The target was a bacterial mRNA interferase.

Target sequence: MKRGDVYWINFDPPRGRRPTVVIQNDIGNEVSGTIIVAIITTALRGKSYPTDVVLPDGILPQKNSRVLAGTIITIKKEDLGDYETSLPPDIMEQIDSALRVSLALDD

Starting antibody Fv, with VH and VL each numbered sequentially: VH: EVQLVESGGGLVQPGGSLRLSCSASGFTFDNYKMHWVRQVPGKGLVWISFTNGDEDYIAYADSVRGRFIISRDNAKNTLYLEMNNLRGEDTAVYYCARLDPHENDWGQGTLVTVSS VL: DIQLTQSPDSLAVSLGERATINCKSSQSLKLPGSKYSLLNWYQQRPGQPPRLLIHWASERSSGVPDRFSGSGFGTDFTLTITSLQAEDVAIYYCQQDLGGRWTFGQGTKLEIK

Predicted starting complex, target first:
């Protein structure tokens, strides 16, 4: 698995089954038993935050998806579900910028 | 290291059936889409079918729909292709593969020959 | 169905020189809102299975030498091999995976002149 890969994860309610994007570095992705992900959700529900990254339609089966740079979770590798897709570098650059804001890096 | 090893190819008469297997190792098989791709000797690559990890998203090329059945056994790390009502045009090397940007791997292929 | 047409069907290039292979798609392969297209390049050496070289039209896959590069956008794509080496003798295929269907170009045979 690589940084930018999207996997489905079955979370406990109320979160349920959601796509997630791997944001951990690839050394950690290779050697660690845990993976750091950001949650992906649809834009049709709930509040929108400045650190949300809107995904273009066609990348995921769902339309109106956004990456939540404020919702970062560490999970076990064994809890990953199906691989869906990988996000290209320009989308990951937007996610990187949103993560820097969310985590107060470079300030 | 990722390895994909196909087996089950051989000579079969038109109208006959074969079942191909692909043994996978070196990755978490359950999480990934698996594909069959074929290549007529001396010709180009042609995609045949895929299945996701849970077998709830499956697709076929029009040329094989209704004749071929893709399946997997995640407990055995094995992908299958059941080929029925075989025709001369099904003669090819059959590859098992992952076809994703960061997870792209191919087996060595197994030859299927459909001949009278 | 999306058709991929490669040109030329074959070419011969001297060692150390540049090879250029083109692929044209019948439909746009753009990811909306991205500069990337869903077009891949594969190398198939004699007697071997295919190997992914380039994904998203321009990104080198892991372990692929810098002399391989991809370019293009939408419908017109190019694979460039600089400083051609003997191990680059192969058939090259473009491939797309837009819309839940995978299709390949007819292939381009590269030989040493």
């Amino acid at each position: 698995m690589k940084r930018g890969d999207v996997y489905w994860i079955n979370f406990d309610p109320p979160r349920g089954r959601r796509p997630t994007v791997v944001i951990q570095n690839d050394i950690g992705n290779e050697v660690s038993g845990t993976i750091i992900v950001a949650i992906i959700t649809t834009a049709l529900r709930g509040k929108s935050y400045p650190t949300d990254v809107v995904l273009p339609d066609g990348i995921l089966p769902q339309k109106n998806s956004r990456v939540l740079a404020g919702t970062i979770i560490t999970i076990k590798k064994e809890d990953l579900g199906d691989y869906e897709t990988s996000l290209p570098p320009d989308i990951m650059e937007q996610i990187d910028s949103a993560l820097r804001v969310s985590l107060a890096l470079d300030d | 290291e990722v390895q994909l090893v196909e087996s089950g190819g051989g000579l079969v008469q038109p109208g006959g059936s074969l079942r191909l297997s692909c043994s996978a190792s070196g990755f978490t098989f359950d999480n990934y889409k698996m594909h069959w791709v074929r290549q007529v000797p001396g010709k180009g690559l042609v995609w045949i079918s895929f299945t996701n990890g849970d077998e709830d998203y499956i697709a076929y090329a029009d040329s094989v729909r209704g004749r071929f059945i893709i399946s997997r056994d995640n407990a055995k790390n094995t992908l299958y292709l059941e080929m029925n009502n075989l025709r001369g045009e099904d003669t090819a090397v059959y590859y098992c593969a992952r076809l994703d940007p960061h997870e792209n791997d191919w087996g060595q292929g197994t030859l299927v020959t459909v001949s009278s | 169905d999306i058709q991929l047409t490669q040109s030329p069907d074959s070419l011969a290039v001297s060692l150390g020189e540049r090879a250029t292979i083109n692929c044209k798609s019948s439909q746009s392969l753009k990811l909306p809102g991205s500069k990337y297209s869903l077009l891949n390049w594969y190398q198939q050496r004699p007697g071997q299975p295919p190997r992914l070289l380039i994904h998203w039209a321009s990104e080198r896959s892991s372990g692929v030498p810098d002399r391989f590069s991809g370019s293009g956008f939408g419908t017109d794509f190019t694979l460039t091999i600089t400083s051609l080496q003997a191990e680059d003798v192969a058939i090259y295929y473009c491939q797309q995976d837009l819309g839940g269907r995978w299709t390949f170009g007819q292939g381009t045979k590269l030989e040493i002149k």

All structures and binding outcomes reported here came from computational prediction, not from measurement.

The first mutant, with alanine in place of VH Pro101 and threonine in place of VL Glu59, appeared to impair predicted binding. Alanine, like proline, only grazed target Tyr83 and Ser86 from CDR-H3, while threonine in CDR-L2 lost the glutamate's packing against target Pro89. VH Asn31 also lost hydrogen bonds to the target backbone. New contacts elsewhere evidently did not compensate, and the starting sequence remained the working design.

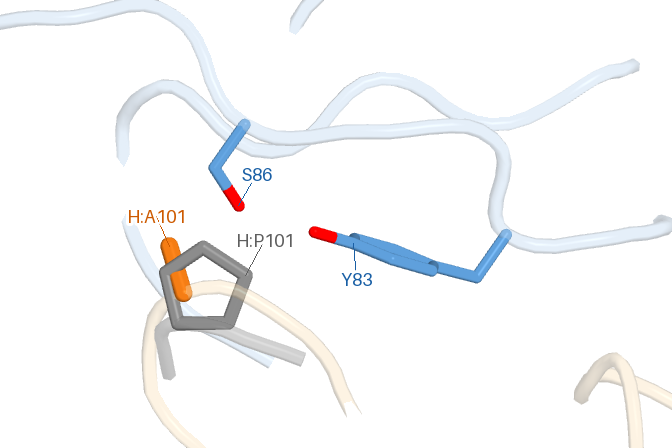
Alanine in place of VH Pro101 beside target Tyr83 and Ser86, with the old side chain gray, the new one orange and target residues blue. These views use one predicted model apiece and draw its polar contacts as dashes; some don't hold up in repeat predictions, and the text doesn't count them.

The effect of serine in place of VH Asp54 on predicted binding was positive. The aspartate, in CDR-H2, had held a negative charge close to target Asp82. Serine hydrogen-bonded to that residue through both backbone and side chain, so the gain probably came from exchanging repulsion for a small, neutral partner. This mutant became the working design.

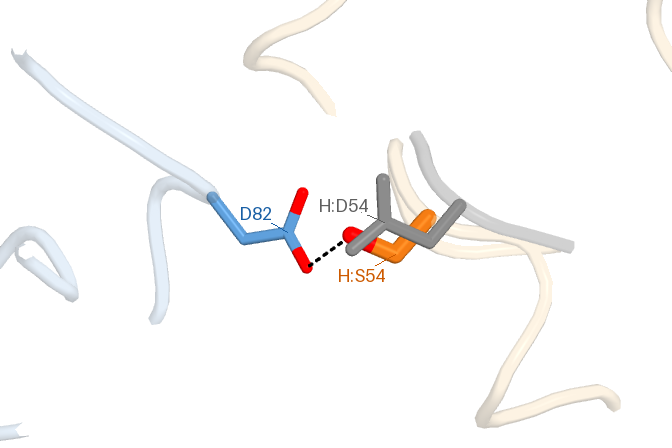
Serine in place of VH Asp54, with target Asp82.

Serine in place of VH Glu103, together with aspartate in place of VL Lys35, probably left the modelled binder holding the target less tightly. Serine escaped the like charge of target Asp5 but lost the hydrogen bond to the backbone of target Met1. In CDR-L1, aspartate kept the backbone hydrogen bond to target Asp90 while bringing a negative charge next to it, a plausible cost. Neither change was kept.

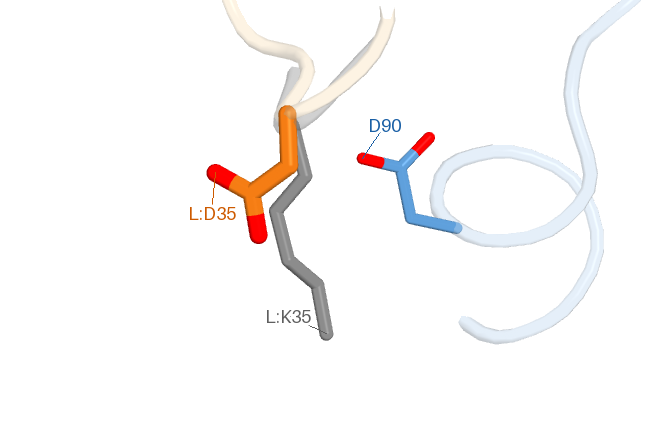
Aspartate in place of VL Lys35, with target Asp90.

When asparagine was introduced in place of VL Ser34, the predicted verdict was severe impairment. Both residues hydrogen-bonded to Asp90, near the start of a target helix, so the contacts did not explain the drop. There may have been too little room for the larger amide. Serine stayed.

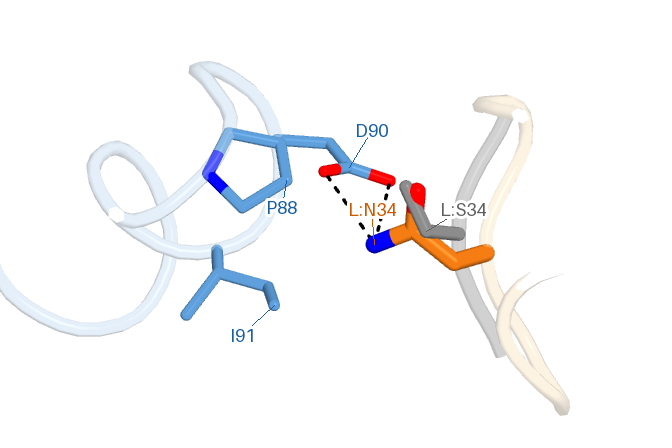
Asparagine in place of VL Ser34, with target Pro88, Asp90 and Ile91.

Arginine in place of VH Tyr32, with aspartate in place of VH Glu103, appeared to improve predicted binding. In CDR-H1, arginine still lay against target Tyr83 but gave up the tyrosine's packing and hydrogen bond with target Tyr7. The shorter aspartate withdrew from target Met1 and Asp5, and VH Lys33 gained a salt bridge to target Glu84. A better charge balance against this acidic surface may have helped, though neither change could be credited alone. Both entered the working design.

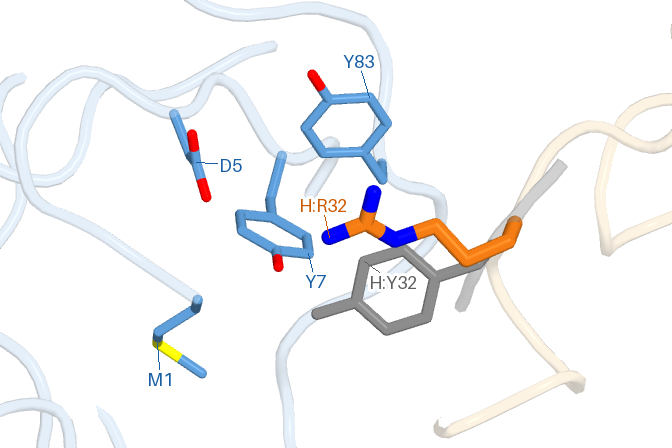
Arginine in place of VH Tyr32, with target Met1, Asp5, Tyr7 and Tyr83.

The next mutant had valine in place of VH Arg32, threonine in place of VH Ser54 and methionine in place of VL Leu31, and their combined effect on predicted binding was negative. Valine did not reach target Tyr83. Threonine preserved the hydrogen bonding to target Asp82 and added packing, while methionine kept target Pro56 but traded Ile59 for Pro88. Losing the contacts with Tyr83 or Ile59 may have been responsible, and all three changes were dropped.

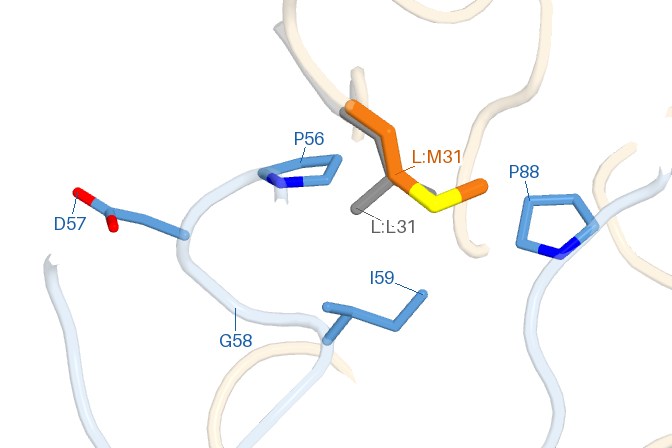
Methionine in place of VL Leu31, with target Pro56, Asp57, Gly58, Ile59 and Pro88.

Serine in place of VH Asp30, valine in place of VL Pro32 and tryptophan in place of VL Leu98 probably left the modelled binder holding the target more tightly. The serine and valine, like their predecessors, hardly met the target, although serine removed a negative charge from the vicinity of target Asp82. In CDR-L3, leucine had rested on target Gly58, and the broader tryptophan covered Asp57 in the same loop as well.

Elsewhere, VH Asp56 gained a salt bridge to target Arg17, VH Tyr57 settled against target Pro61, and the backbone of VL Gly33 hydrogen-bonded to target Gln94. The benefit may thus have been spread across the interface. All three changes joined the working design.

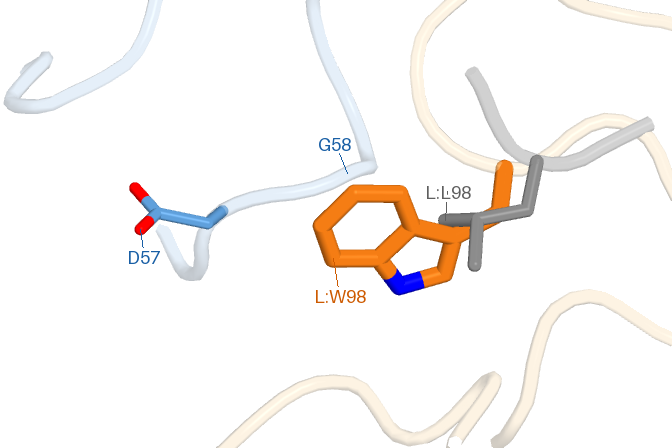
Tryptophan in place of VL Leu98, with target Asp57 and Gly58.

With isoleucine in place of VH Asp100, arginine in place of VH Pro101 and threonine in place of VH His102, the predicted verdict was impairment. Isoleucine kept the packing on target Tyr83, and threonine lost a faint contact with target Ser86. Arginine reached much further than proline, hydrogen-bonding to target Thr85 and the backbone of Gly58 and Ile59. However, VH Lys33 lost its hydrogen bond to the backbone of target Glu84, and VL Trp56 came off Ser86. The altered CDR-H3 may have unsettled its neighbors, and it was not adopted.

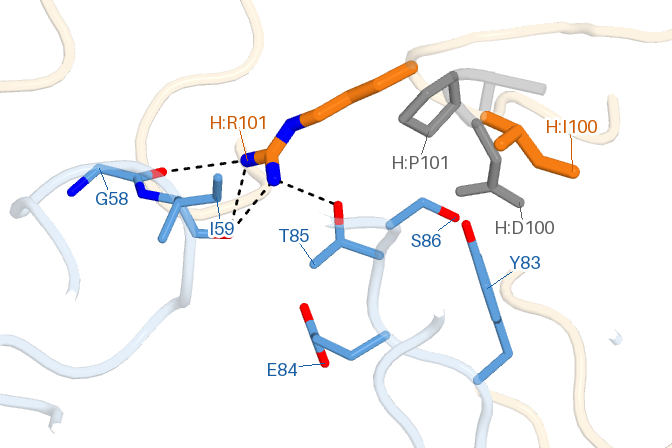
Arginine in place of VH Pro101 and isoleucine in place of VH Asp100, with target Gly58, Ile59 and Tyr83 through Ser86.

Phenylalanine in place of VL Leu31, alanine in place of VL Gly33 and glutamate in place of VL Tyr36 appeared to impair predicted binding greatly. Phenylalanine extended the leucine's packing to target Pro88 and Ile91, and alanine retained the backbone bond to target Gln94. The tyrosine had lain across target Pro88, Pro89 and Asp90. Glutamate lost Pro89 and, despite hydrogen-bonding to the backbone of Asp90, put a like charge beside it. VL Ser34 and VL Leu38 also lost packing. The glutamate was a likely contributor, but was not tested alone. The working design stood.

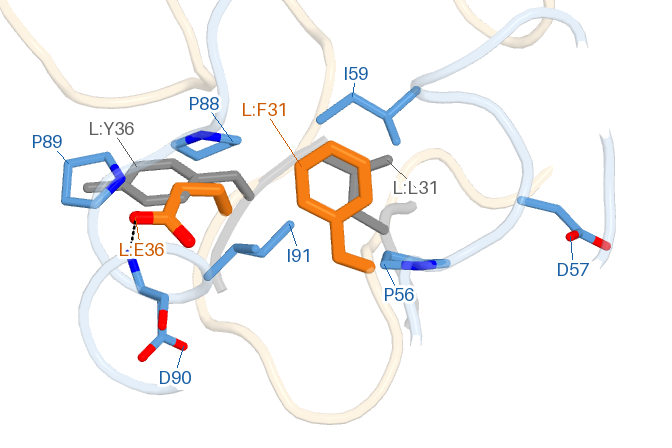
Phenylalanine in place of VL Leu31 and glutamate in place of VL Tyr36, with target Pro56, Asp57, Ile59 and Pro88 through Ile91.

The effect of lysine in place of VH Tyr57 and leucine in place of VL Trp56 on predicted binding was strongly negative. No reliable pose emerged, so the new contacts were unknown. The tyrosine had rested on target Pro61, and the tryptophan, in CDR-L2, had spanned target Ser86 through Pro89. Flat aromatic rings suit proline surfaces, which may explain the cost of removing them. Both were retained.

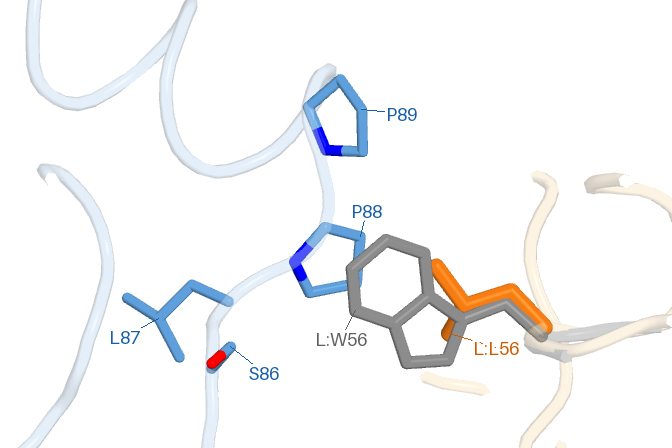
Leucine in place of VL Trp56, laid onto the working design's pose, with target Ser86 through Pro89.

Arginine in place of VL Tyr36 probably left the modelled binder holding the target far less tightly. The complex could not be placed with confidence. A positive charge might have seemed a good match for target Asp90, but this single change suggested that the tyrosine's fit over target Pro88 and Pro89 mattered more. It was discarded.

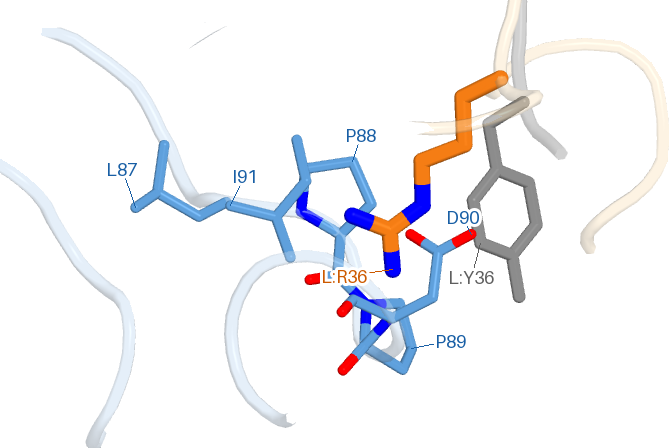
Arginine in place of VL Tyr36, laid onto the working design's pose, with target Leu87 through Ile91.

When leucine was introduced in place of VH Arg32, histidine in place of VH Lys33 and lysine in place of VL Ser34, the predicted verdict was severe impairment. The pose was again uncertain. The original residues had supplied packing on target Tyr83, the salt bridge and hydrogen bond to target Glu84, and a close fit against target Asp90 and Ile91. Histidine, shorter and mostly uncharged, would be a poor substitute in a salt bridge, and lysine may have crowded the serine's site. None was carried forward.

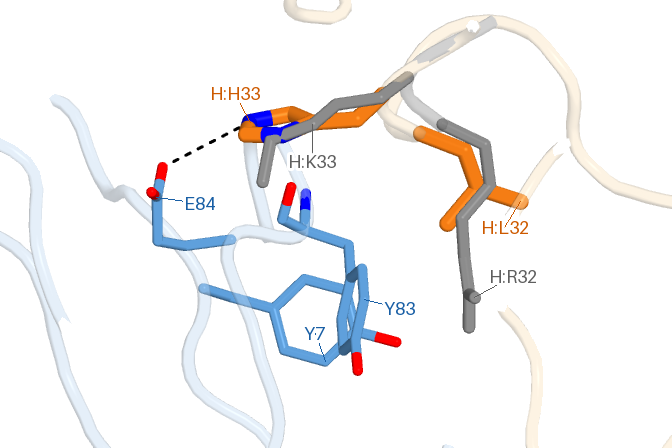
Histidine in place of VH Lys33 and leucine in place of VH Arg32, with target Tyr7, Tyr83 and Glu84.

Aspartate in place of VH Ser54, threonine in place of VH Asp56 and glycine in place of VL Trp56 appeared to weaken predicted binding sharply. Aspartate restored the repulsion with target Asp82 at its position. Threonine removed another like charge near Asp82 but forfeited the salt bridge to target Arg17, and glycine left target Ser86 through Pro89 uncovered. The pose shifted, and VH Tyr57 left target Pro61. Any of these losses could have contributed, and the mutant was set aside.

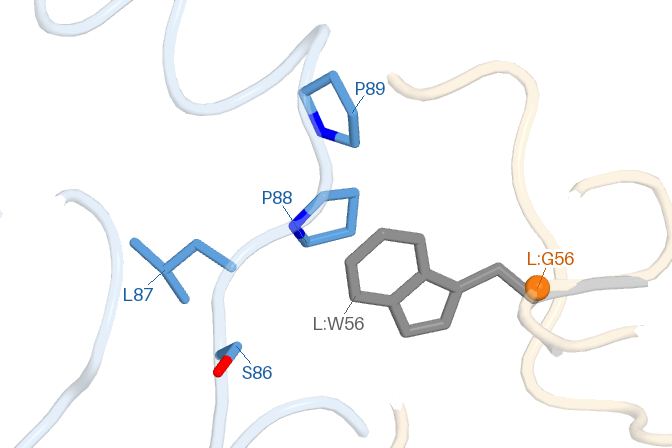
Glycine in place of VL Trp56, with target Ser86 through Pro89.

The effect of isoleucine in place of VH Lys33 and tryptophan in place of VL Ser34 on predicted binding was strongly negative. There was no dependable pose to inspect. Isoleucine could not have formed the salt bridge to target Glu84, and tryptophan was presumably too bulky beside target Asp90 and Ile91, consistent with the asparagine and lysine results there. The working design was unchanged.

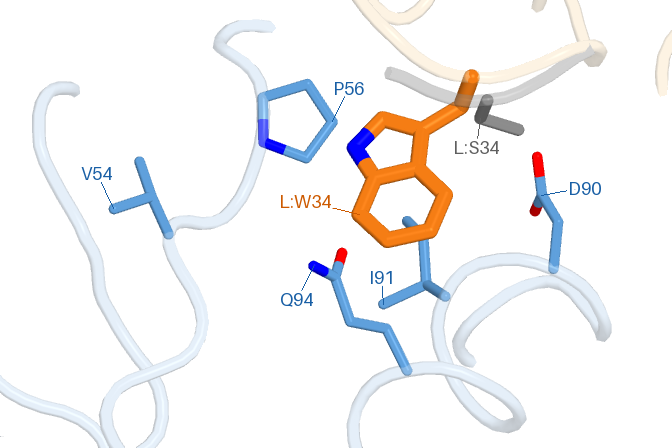
Tryptophan in place of VL Ser34, with target Val54, Pro56, Asp90, Ile91 and Gln94.

Glutamate in place of VL Gly99 probably left the modelled binder holding the target about as tightly. It kept the glycine's backbone hydrogen bond to target Gly58, packed against Gly58 and Lys63, and formed a salt bridge with the latter. Exposed salt bridges often barely repay the cost of displacing water, which may be why these additions brought no clear gain. Glycine stayed.

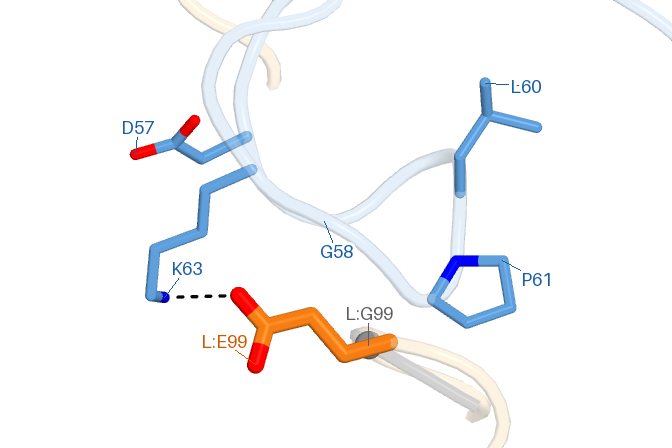
Glutamate in place of VL Gly99, with target Asp57, Gly58, Leu60, Pro61 and Lys63.

With asparagine in place of VH Ser54, leucine in place of VL Tyr36 and aspartate in place of VL Gly99, the predicted verdict was severe impairment. Asparagine held target Asp82 only through its backbone, and aspartate lost the bond to target Gly58 that glycine and glutamate had both made. Leucine touched the same target residues as tyrosine, Pro88 through Asp90, though perhaps less snugly, and VL Leu38 lost target Ile59. The causes could not be separated, and the changes were not kept.

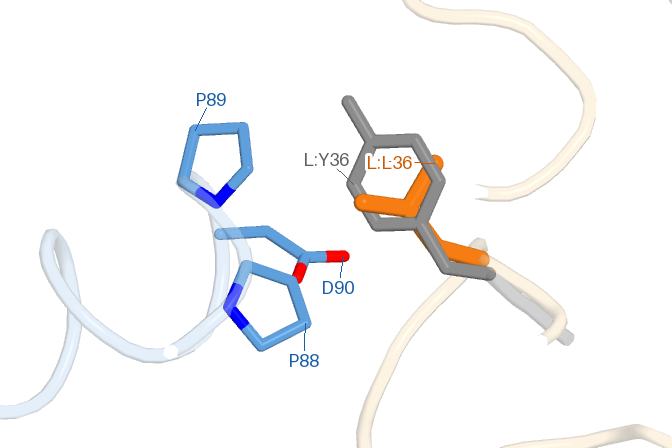
Leucine in place of VL Tyr36, with target Pro88, Pro89 and Asp90.

The best design overall was the seventh mutant, which had a confidently modelled interface and was predicted to bind far better than the start. It carried the changes to Ser30, Arg32, Ser54 and Asp103 in VH, and to Val32 and Trp98 in VL.

Final sequence: VH: EVQLVESGGGLVQPGGSLRLSCSASGFTFSNRKMHWVRQVPGKGLVWISFTNGSEDYIAYADSVRGRFIISRDNAKNTLYLEMNNLRGEDTAVYYCARLDPHDNDWGQGTLVTVSS VL: DIQLTQSPDSLAVSLGERATINCKSSQSLKLVGSKYSLLNWYQQRPGQPPRLLIHWASERSSGVPDRFSGSGFGTDFTLTITSLQAEDVAIYYCQQDWGGRWTFGQGTKLEIK

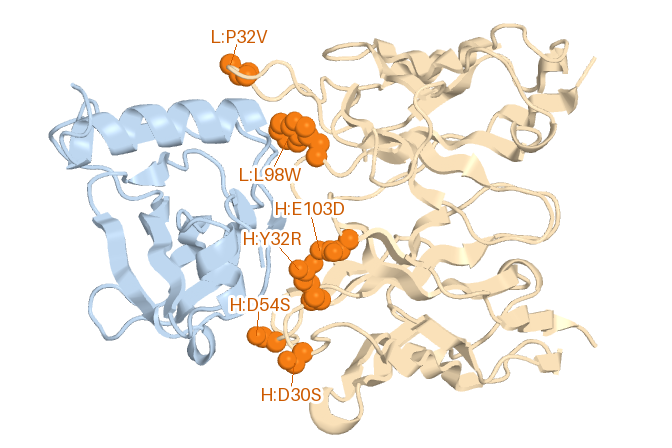
The whole final complex, with the target pale blue, the binder pale orange and side chains that differ from the start as orange spheres.

Along target Asp82 to Glu84, the predictions favored a small, neutral hydrogen-bonding residue at VH 54, the clearest single gain being serine there. They also favored a side chain at VH 32 long enough to reach Tyr83, and lysine at VH 33 to pair with Glu84. Over target Ser86 to Asp90, they favored the aromatic rings of VL Trp56 and VL Tyr36, with a small serine at VL 34 beside Asp90 and Ile91. On the target loop from Pro56 to Pro61, the preferred arrangement had VL Leu31, VL Trp98 and VH Tyr57 packing against it and the backbone of VL 99 bonded to Gly58. Support for many of these preferences came only from combined changes.

The predictions argued against adding negative charge beside target Asp82 or Asp90, although VH Asp56 was tolerated and paired with target Arg17. They also argued against enlarging VL Ser34 or replacing the aromatic residues that covered the target's prolines. Extra contacts alone did not assure better predicted binding, particularly when established ones were lost.